# Fitting an antibody to a DUF1805 domain

This site on a bacterial DUF1805 domain-containing protein poses a mixed chemical problem. Its loops and strands place charged side chains beside hydrophobic ones and exposed backbone, so an antibody must cover greasy surface without stranding polar groups.

Target: MVLVGINYNYTKESEKMNWNNLSKERIELGLPLLIVKGSKGFLACGYINAETCNKTNEACAIVSGVKTHNDMVNAEIKIVSKKAEELGVKVGMKGQAALELFR

Starting antibody Fv: VH: QVQLQQSDAELVKPGASVKISCKASGYGVTGFFIHWVKQKPEQGLEWIGYISLTDGYTKYNEKFKGKATLTADKSSSTAYMQLNSLTSEDSAVYFCKMGMQRYWGQGTTLTVSS VL: DIVMTQSQKFMSTSLGNRVSVTCKASQNINAFLAWFQQKPGQSPKTLIYSATIRSSGVPDRFTGSGSGTDFTLTINNVQSEDLAEYFCQQVLAYPPTFGGGTKLEIK

Computed backbone of the complex, before any changes:
């Protein structure tokens, strides 16, 4: 691990996900209902409808095929709400990249 | 804007290997996945797999495990697909794409001929 | 694997007409669907993502509709440059599968 400058910097290749200022939520249903919430928006599994986020004026991004929060971090975003798009979150982004914009 | 530039067409013999490149340019491209898609003449499209430009994480279509190997060079934002043990069934146009629903490369034609 | 069916392989129409390309999923895919246009000799171009959202630069005469299992790409006021093959793709499950395509001819 190499430290640079005044601040400690992670190399993504050698470090686990930074969960600071992110809230992980899991509810056991038929499939796990999974959310990772930041201060500006949230990443959610397919139980959440992005159109609802549009109606509530919220930033959300939807991933699919996930069973854990770590799966979500590595998943491709398939749908984004209008507010999420305004924050720079795009369809096709890795969940981890979107969480940086939601944090 | 985002652009994907693929390597040139290849003519190869059965049993050989080939490595096709896909260079991504534009703002923020490292936050995306590069997908690979196969299109045979007069046939449909098949998803091969993807690779993350952030950390090299891959996912494959089970049909292509052992046939295709995906790698990336993060510093040049370039993804690579190596195809092994080539047969005439591998003759196709191969596309890279940024994100499952977004930008397509120009395609690379692979011809496997004895 | 989720099977995507485009029941019309070929369609023929005249300039200015309205055409609808259909796509059916073998199971519920909510809004996890994209539409692509591939003109002869070219790579595919994304028209619609998230079932209904036009990609940047796509004319508003292209509209996507549907949710669940039945999806439609509608082309209003068909133009000569719309001569192409149109594919749908489900993007919910891996592997993300494509429809067989619909070739649009303009007479």
């Amino acid at each position: 691990m190499v430290l640079v400058g005044i601040n400690y910097n992670y190399t993504k290749e050698s470090e686990k996900m930074n969960w600071n200022n992110l809230s992980k939520e899991r509810i056991e249903l038929g499939l796990p209902l999974l959310i990772v919430k930041g201060s500006k928006g949230f990443l959610a599994c397919g139980y959440i409808n992005a159109e609802t986020c549009n109606k509530t004026n919220e930033a959300c991004a939807i991933v699919s095929g996930v069973k854990t929060h770590n799966d979500m971090v590595n998943a491709e975003i398939k749908i984004v709400s209008k507010k999420a798009e305004e924050l720079g979150v795009k369809v096709g982004m890795k969940g981890q990249a979107a969480l940086e914009l939601f944090r | 804007q985002v652009q994907l530039q693929q390597s040139d067409a290849e003519l190869v013999k059965p049993g050989a290997s080939v490595k096709i490149s896909c260079k991504a340019s534009g703002y923020g491209v490292t936050g995306f996945f590069i997908h690979w898609v196969k299109q045979k003449p007069e046939q449909g499209l098949e998803w091969i797999g993807y690779i993350s430009l952030t950390d090299g994480y891959t996912k494959y279509n089970e049909k292509f495990k052992g046939k295709a190997t995906l790698t990336a060079d993060k510093s040049s934002s370039t993804a690579y697909m190596q195809l092994n043990s080539l047969t005439s069934e591998d003759s196709a146009v191969y596309f890279c794409k940024m994100g499952m629903q977004r930008y397509w490369g120009q395609g690379t034609t692979l011809t496997v001929s004895s | 694997d989720i099977v995507m069916t485009q029941s019309q392989k070929f369609m023929s129409t005249s300039l200015g007409n309205r055409v609808s390309v259909t796509c059916k999923a073998s199971q519920n895919i909510n809004a996890f669907l994209a539409w692509f246009q591939q003109k002869p000799g070219q790579s595919p171009k994304t028209l619609i993502y998230s079932a209904t959202i036009r990609s940047s630069g796509v004319p508003d005469r292209f509209t996507g509709s549907g949710s669940g299992t039945d999806f439609t790409l509608t082309i209003n006021n068909v133009q000569s440059e719309d001569l192409a093959e149109y594919f749908c793709q489900q993007v919910l499950a891996y592997p993300p599968t494509f429809g067989g395509g619909t070739k649009l001819e303009i007479k």

All structures here are modelled, so every effect on binding is a prediction rather than a measurement. H: and L: mark the antibody's heavy and light chains, and target residues have no prefix. Numbering runs sequentially along each chain, not by an antibody scheme. Each mutant is compared with the parent, the best design so far.

## The K94 loop and the I79 strand

H:D55, in CDR-H2, forms a salt bridge with K94. True or false: H:D55Q would cost the antibody some binding?

True, and the predicted loss is large. The mutant has no reliable pose to inspect, but glutamine is neutral, so the missing charge pair is the likely cause.

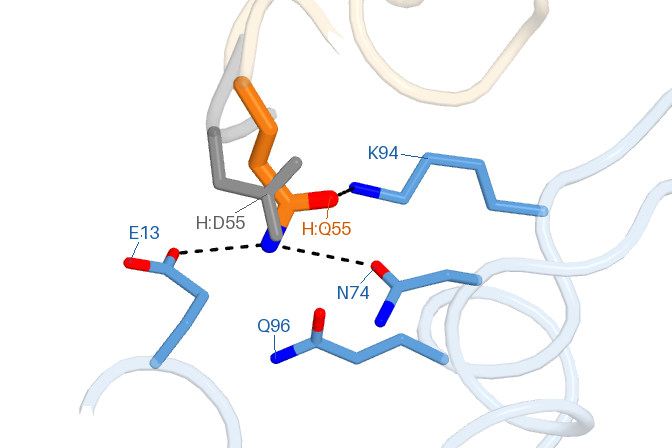
H:D55Q near K94, with the old side chain gray, the new one orange and target residues blue. In every panel, a dashed line is a polar contact in that particular model; the discussion ignores those that don't recur across predictions.

H:G31 makes a backbone-to-backbone hydrogen bond with K94, while L:Y94 grazes E76 and K78. Would you estimate that H:G31S with L:Y94I strengthens, weakens or preserves binding?

Preserves it, by this estimate, and the parent stays. Serine keeps the bond, which needs no side chain, and isoleucine makes no lasting contact. H:F33 gains a backbone bond with G92, while L:V91 stops packing against K78.

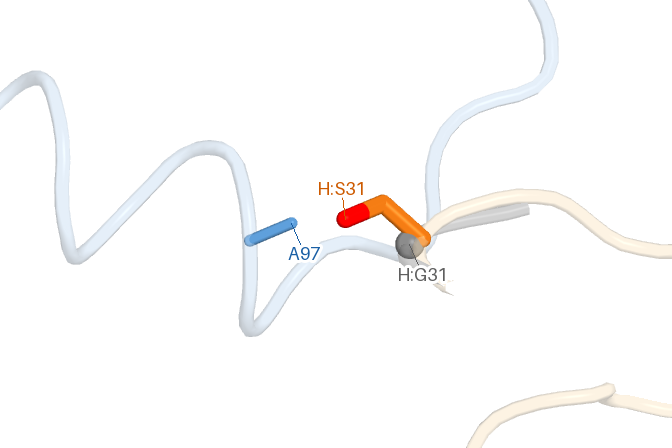
H:G31S beside A97.

L:S50, in CDR-L2, rests against I79. Would a mutant combining L:S50R with L:Y94I, at that lightly touching tyrosine, bind more weakly or more strongly?

Far more weakly, the prediction says, with no dependable pose. Since L:Y94I was tolerated in the previous pair, suspicion falls on arginine, which may be too bulky here and brings positive charge near K78.

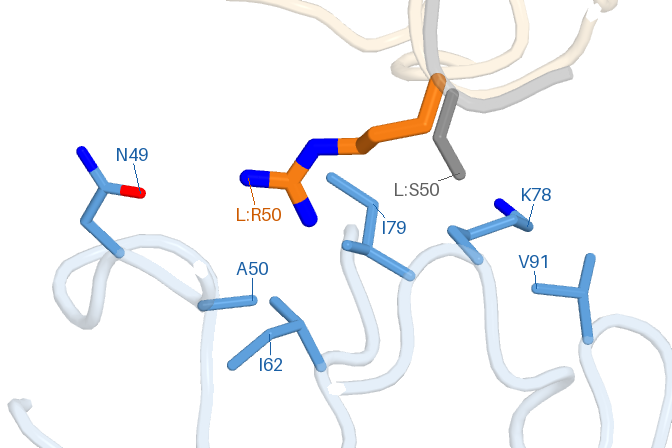
L:S50R near K78 and I79, overlaid on the parent's pose.

L:F32, in CDR-L1, lies across I62, S64, K78 and I79. Does L:F32A favour binding or disfavour it?

It strongly disfavours predicted binding, and no convincing pose emerges. A methyl group presumably cannot cover the broad, largely hydrophobic patch that the ring spans.

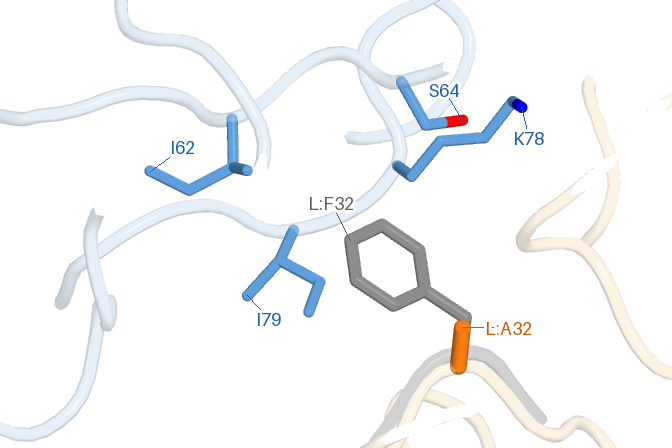
L:F32A facing I62, S64, K78 and I79, overlaid on the parent's pose.

## Around S64, A97 and I79

H:Y57 has no lasting target contact, and L:L92 hydrogen-bonds to S64 through its backbone. True or false: H:Y57E with L:L92N would cost some binding?

False; predicted binding improves, and this mutant becomes the parent. Glutamate brushes N74 and asparagine keeps the S64 bond. H:T54 now packs against K94, while H:M100 leaves K78. Polar side chains may suit these edges, but neither replacement can be credited alone.

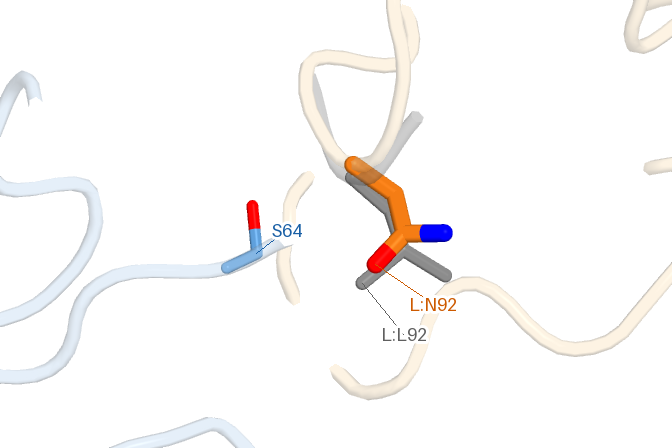
L:L92N beside S64.

H:G31, in CDR-H1, offers only its backbone bond with K94. What is your best estimate for H:G31Y: stronger, weaker or unchanged binding?

Stronger, by this estimate, so tyrosine is carried forward. The bond survives and the ring packs against M93 and A97, probably covering hydrophobic surface that glycine leaves open.

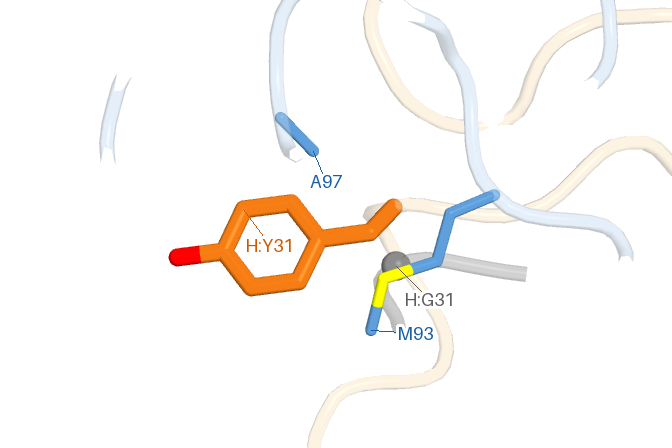
H:G31Y beside M93 and A97.

L:A31 just grazes I79. Would the L:A31G mutant bind more weakly than the parent, or more strongly?

More weakly, in the model. Glycine loses that touch, and neighbouring L:F32 leaves I62 and I79, although L:I53 reaches I79. H:R102 also loses a hydrogen bond to the V91 backbone. The methyl group may steady the loop that presents L:F32.

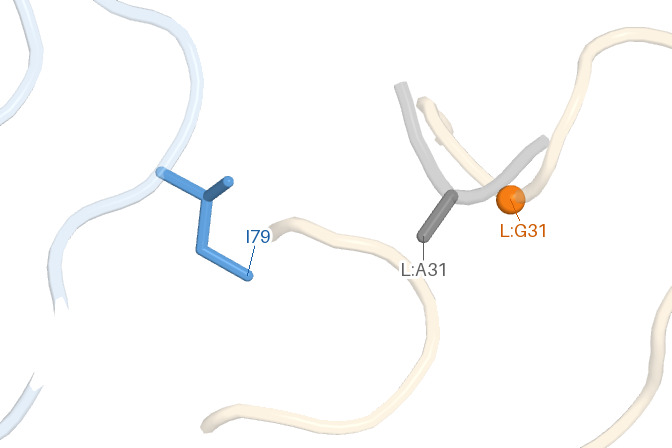
L:A31G beside I79.

H:Y31 covers M93 and A97 and bonds with K94, while H:G99, in CDR-H3, skims E76 and G92. Does H:Y31D with H:G99I favour binding or disfavour it?

The pair is predicted to disfavour it heavily. Aspartate keeps K94 and A97 but gives up M93. Isoleucine presses against V91 and G92, and H:R102 loses its hold on V91. The branched side chain may be displacing a more useful contact.

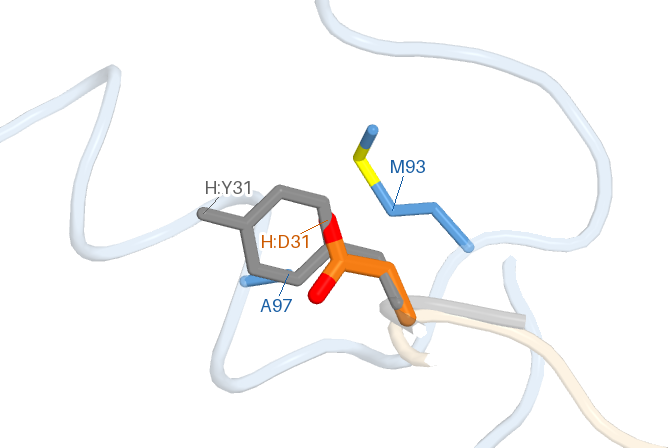
H:Y31D near M93 and A97.

H:E57 has no persistent target contact in the current parent. True or false: H:E57D would cost some binding?

False; predicted binding is retained, and the parent stays. Aspartate makes no lasting contact either, so shortening this acid probably changes little that the target encounters.

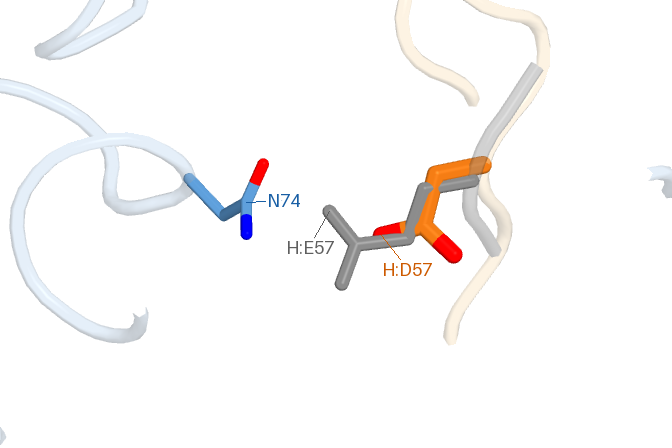
H:E57D near N74.

L:S50 now hydrogen-bonds to the K78 backbone as well as touching I79, and L:N92 bonds to S64. Would you expect L:S50A with L:N92Q to strengthen, weaken or preserve binding?

Weaken it, by this estimate. Glutamine keeps the backbone bond to S64 and H:M100 regains K78, but alanine retains only the I79 contact. The missing serine hydroxyl is a plausible cause, though it is not tested alone.

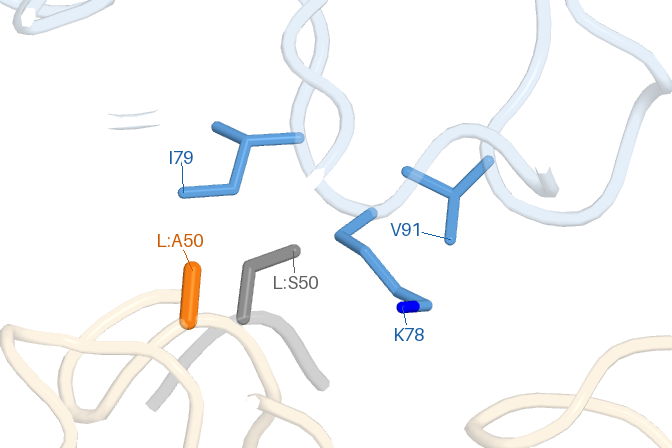
L:S50A near K78, I79 and V91.

## The CDR-H1 and CDR-L1 loops

H:F33 packs against A75, E76 and K94. Would the H:F33R mutant bind more weakly or more strongly?

Much more weakly, according to the prediction. Arginine touches A75 and bonds to the N74 backbone but abandons E76 and K94, and H:R102 loses its V91 bond. A flexible cation seems a poor substitute for a flat ring beside a lysine.

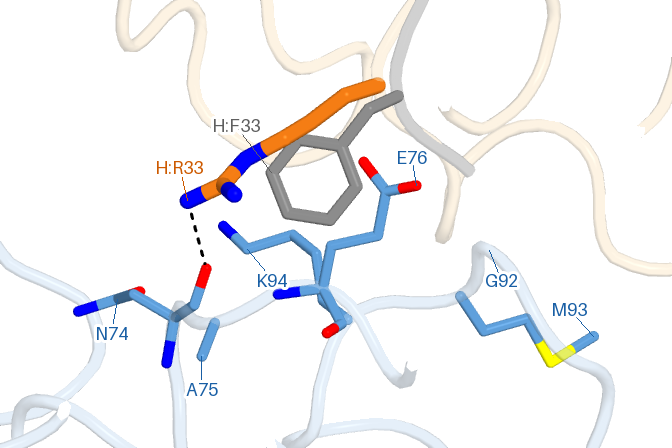
H:F33R among N74, A75, E76 and K94.

H:Y31 still contacts M93, K94 and A97, whereas L:N30 has no steady partner. Does H:Y31D with L:N30G favour binding or disfavour it?

It favours predicted binding, and both replacements enter the parent. Aspartate again keeps the K94 bond and A97 contact, glycine makes no lasting contact, and H:M100 returns to K78. An acid near K94 or a freer light-chain loop might help, but the contacts do not settle it. The result also points to H:G99I as the earlier liability.

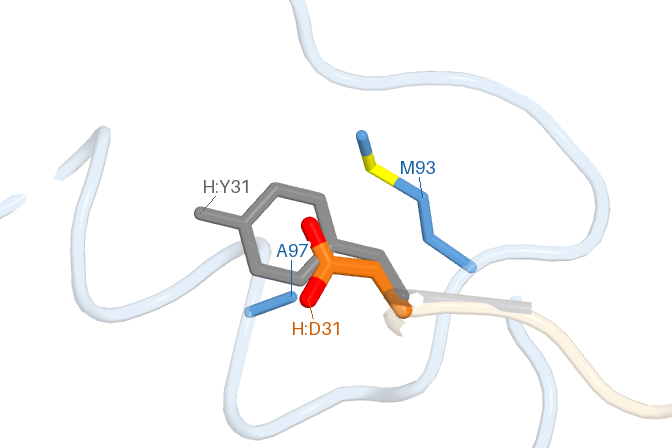
H:Y31D beside M93 and A97.

H:F32 lies against G92 and M93, and L:F32 spans I62, S64, K78 and I79. True or false: H:F32L with L:F32E would cost some binding?

True; the computed loss is severe, and no trustworthy pose is found. Both rings vanish together, but putting a charge against two isoleucines looks particularly costly.

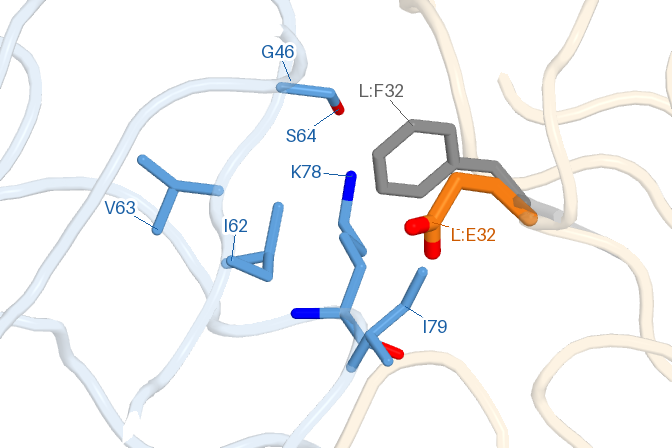
L:F32E facing I62, S64, K78 and I79, overlaid on the parent's pose.

## The V91 loop and its neighbours

H:S52 brushes K94, while H:R102 packs against V91 and hydrogen-bonds to its backbone. What is your estimate for H:S52A with H:R102F: stronger, weaker or preserved binding?

Weaker, by this estimate. Alanine loses K94, and phenylalanine touches V91 without bonding to it. H:Q101 also leaves V91, and L:S50 loses its K78 bond. Packing alone may not make up for arginine's hydrogen bond.

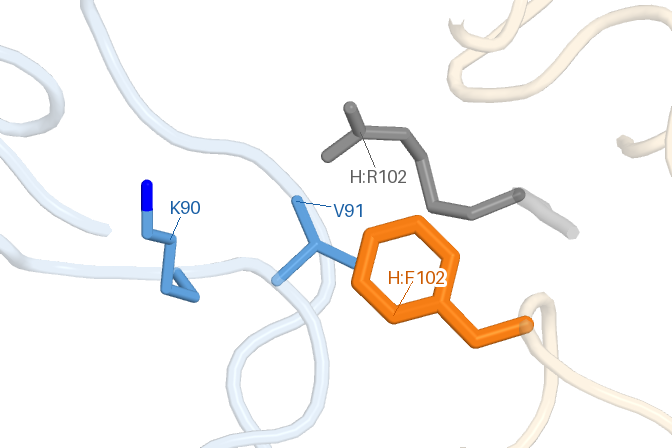
H:R102F beside K90 and V91.

H:Q101 and H:R102 both touch V91, and they bond to the backbones of K78 and V91 respectively. Would H:Q101N with H:R102A bind more weakly than the parent, or more strongly?

Far more weakly, the model suggests. Asparagine keeps only its V91 packing, alanine loses contact, and the L:S50 bond goes too. New contacts from H:F33 to G92 and H:H35 to E76 do not compensate. The shorter side chains probably cannot reach the target backbone.

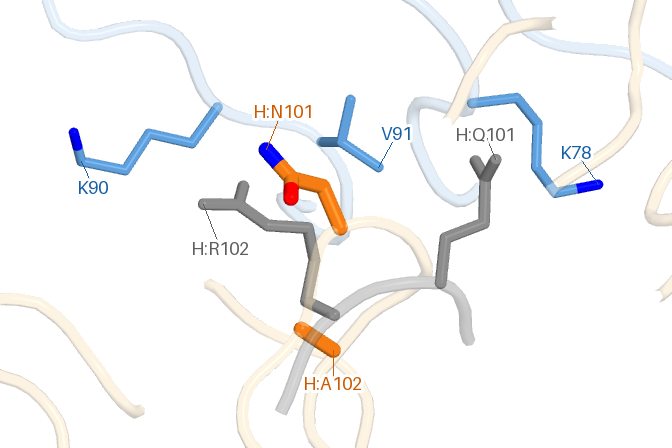
H:Q101N and H:R102A near K78, K90 and V91.

H:D55 pairs with K94, and L:F32 covers the patch around I62 and I79. Does H:D55N with L:F32W favour binding or disfavour it?

It sharply disfavours predicted binding. Tryptophan keeps the ring's partners, but asparagine trades the salt bridge for a touch on E15. L:I53 gains I79, while H:M100, H:Q101 and L:S50 each lose a contact. As with H:D55Q, lost charge is the likely cause, though the larger ring may contribute.

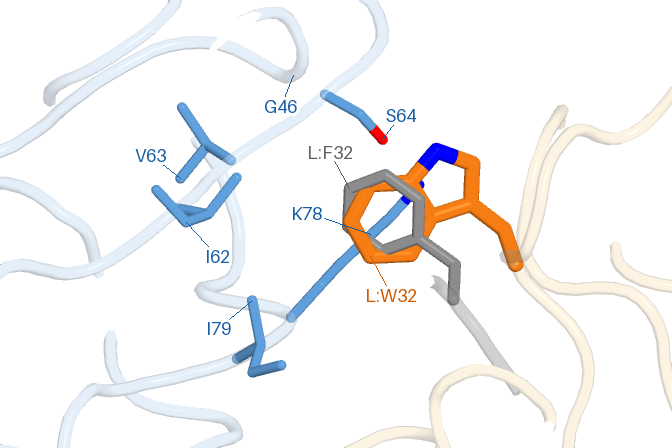
L:F32W against I62, S64, K78 and I79.

H:F32 rests on G92 and M93, and L:N92 holds S64 through its backbone. True or false: H:F32I with L:N92D would cost some binding?

True, and the predicted cost is large. Aspartate keeps the S64 bond, but the pose shifts and isoleucine moves onto K94. H:T30 picks up M93, H:D31 loses K94 and A97, and H:T54 loses K94. The ring may be what seats CDR-H1, although it is never replaced alone.

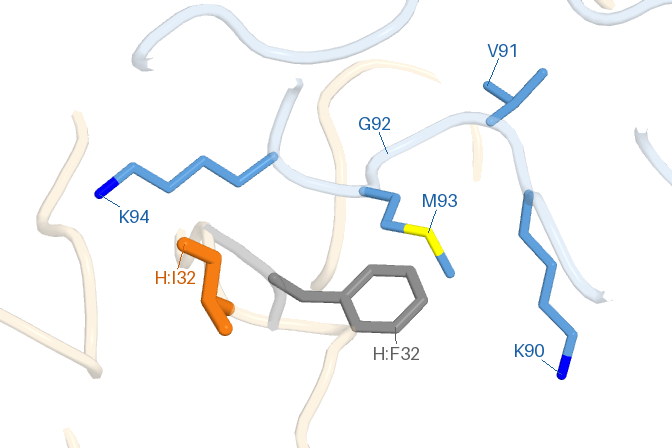
H:F32I near G92, M93 and K94.

## What this surface asks of a binder

The best design carries H:G31D, H:Y57E, L:N30G and L:L92N. It has a confidently modelled interface and is predicted to bind far better than the starting antibody.

Final antibody Fv: VH: QVQLQQSDAELVKPGASVKISCKASGYGVTDFFIHWVKQKPEQGLEWIGYISLTDGETKYNEKFKGKATLTADKSSSTAYMQLNSLTSEDSAVYFCKMGMQRYWGQGTTLTVSS VL: DIVMTQSQKFMSTSLGNRVSVTCKASQNIGAFLAWFQQKPGQSPKTLIYSATIRSSGVPDRFTGSGSGTDFTLTINNVQSEDLAEYFCQQVNAYPPTFGGGTKLEIK

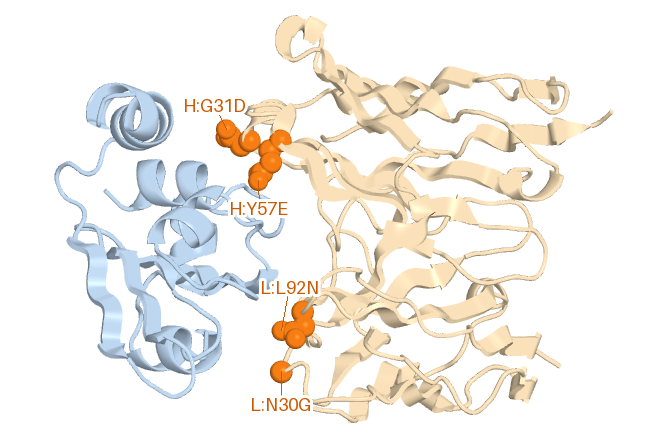
The whole final complex, with the target pale blue, the antibody pale orange and side chains that differ from the start as orange spheres.

The predictions favour an acid at H:D55 to meet K94, and three phenylalanines: L:F32 over I62 and I79, H:F33 across A75, E76 and K94, and, less certainly, H:F32 on G92 and M93. They also favour hydrogen-bond donors that reach the target backbone, long ones at H:Q101 and H:R102 and a small one at L:S50. H:H35 and the H:M100 backbone hold E76 in the final model, though neither position is varied.

There is more freedom at the edges. H:31 keeps its backbone bond to K94 with varied side chains, as L:92 does to S64, and H:57 accepts either acid.

The models argue against neutralising H:D55, swapping the rings for small or charged residues, and trimming L:A31 to glycine. On the evidence of paired replacements, they also discourage shortening the CDR-H3 donors or adding bulk at L:S50 or H:G99.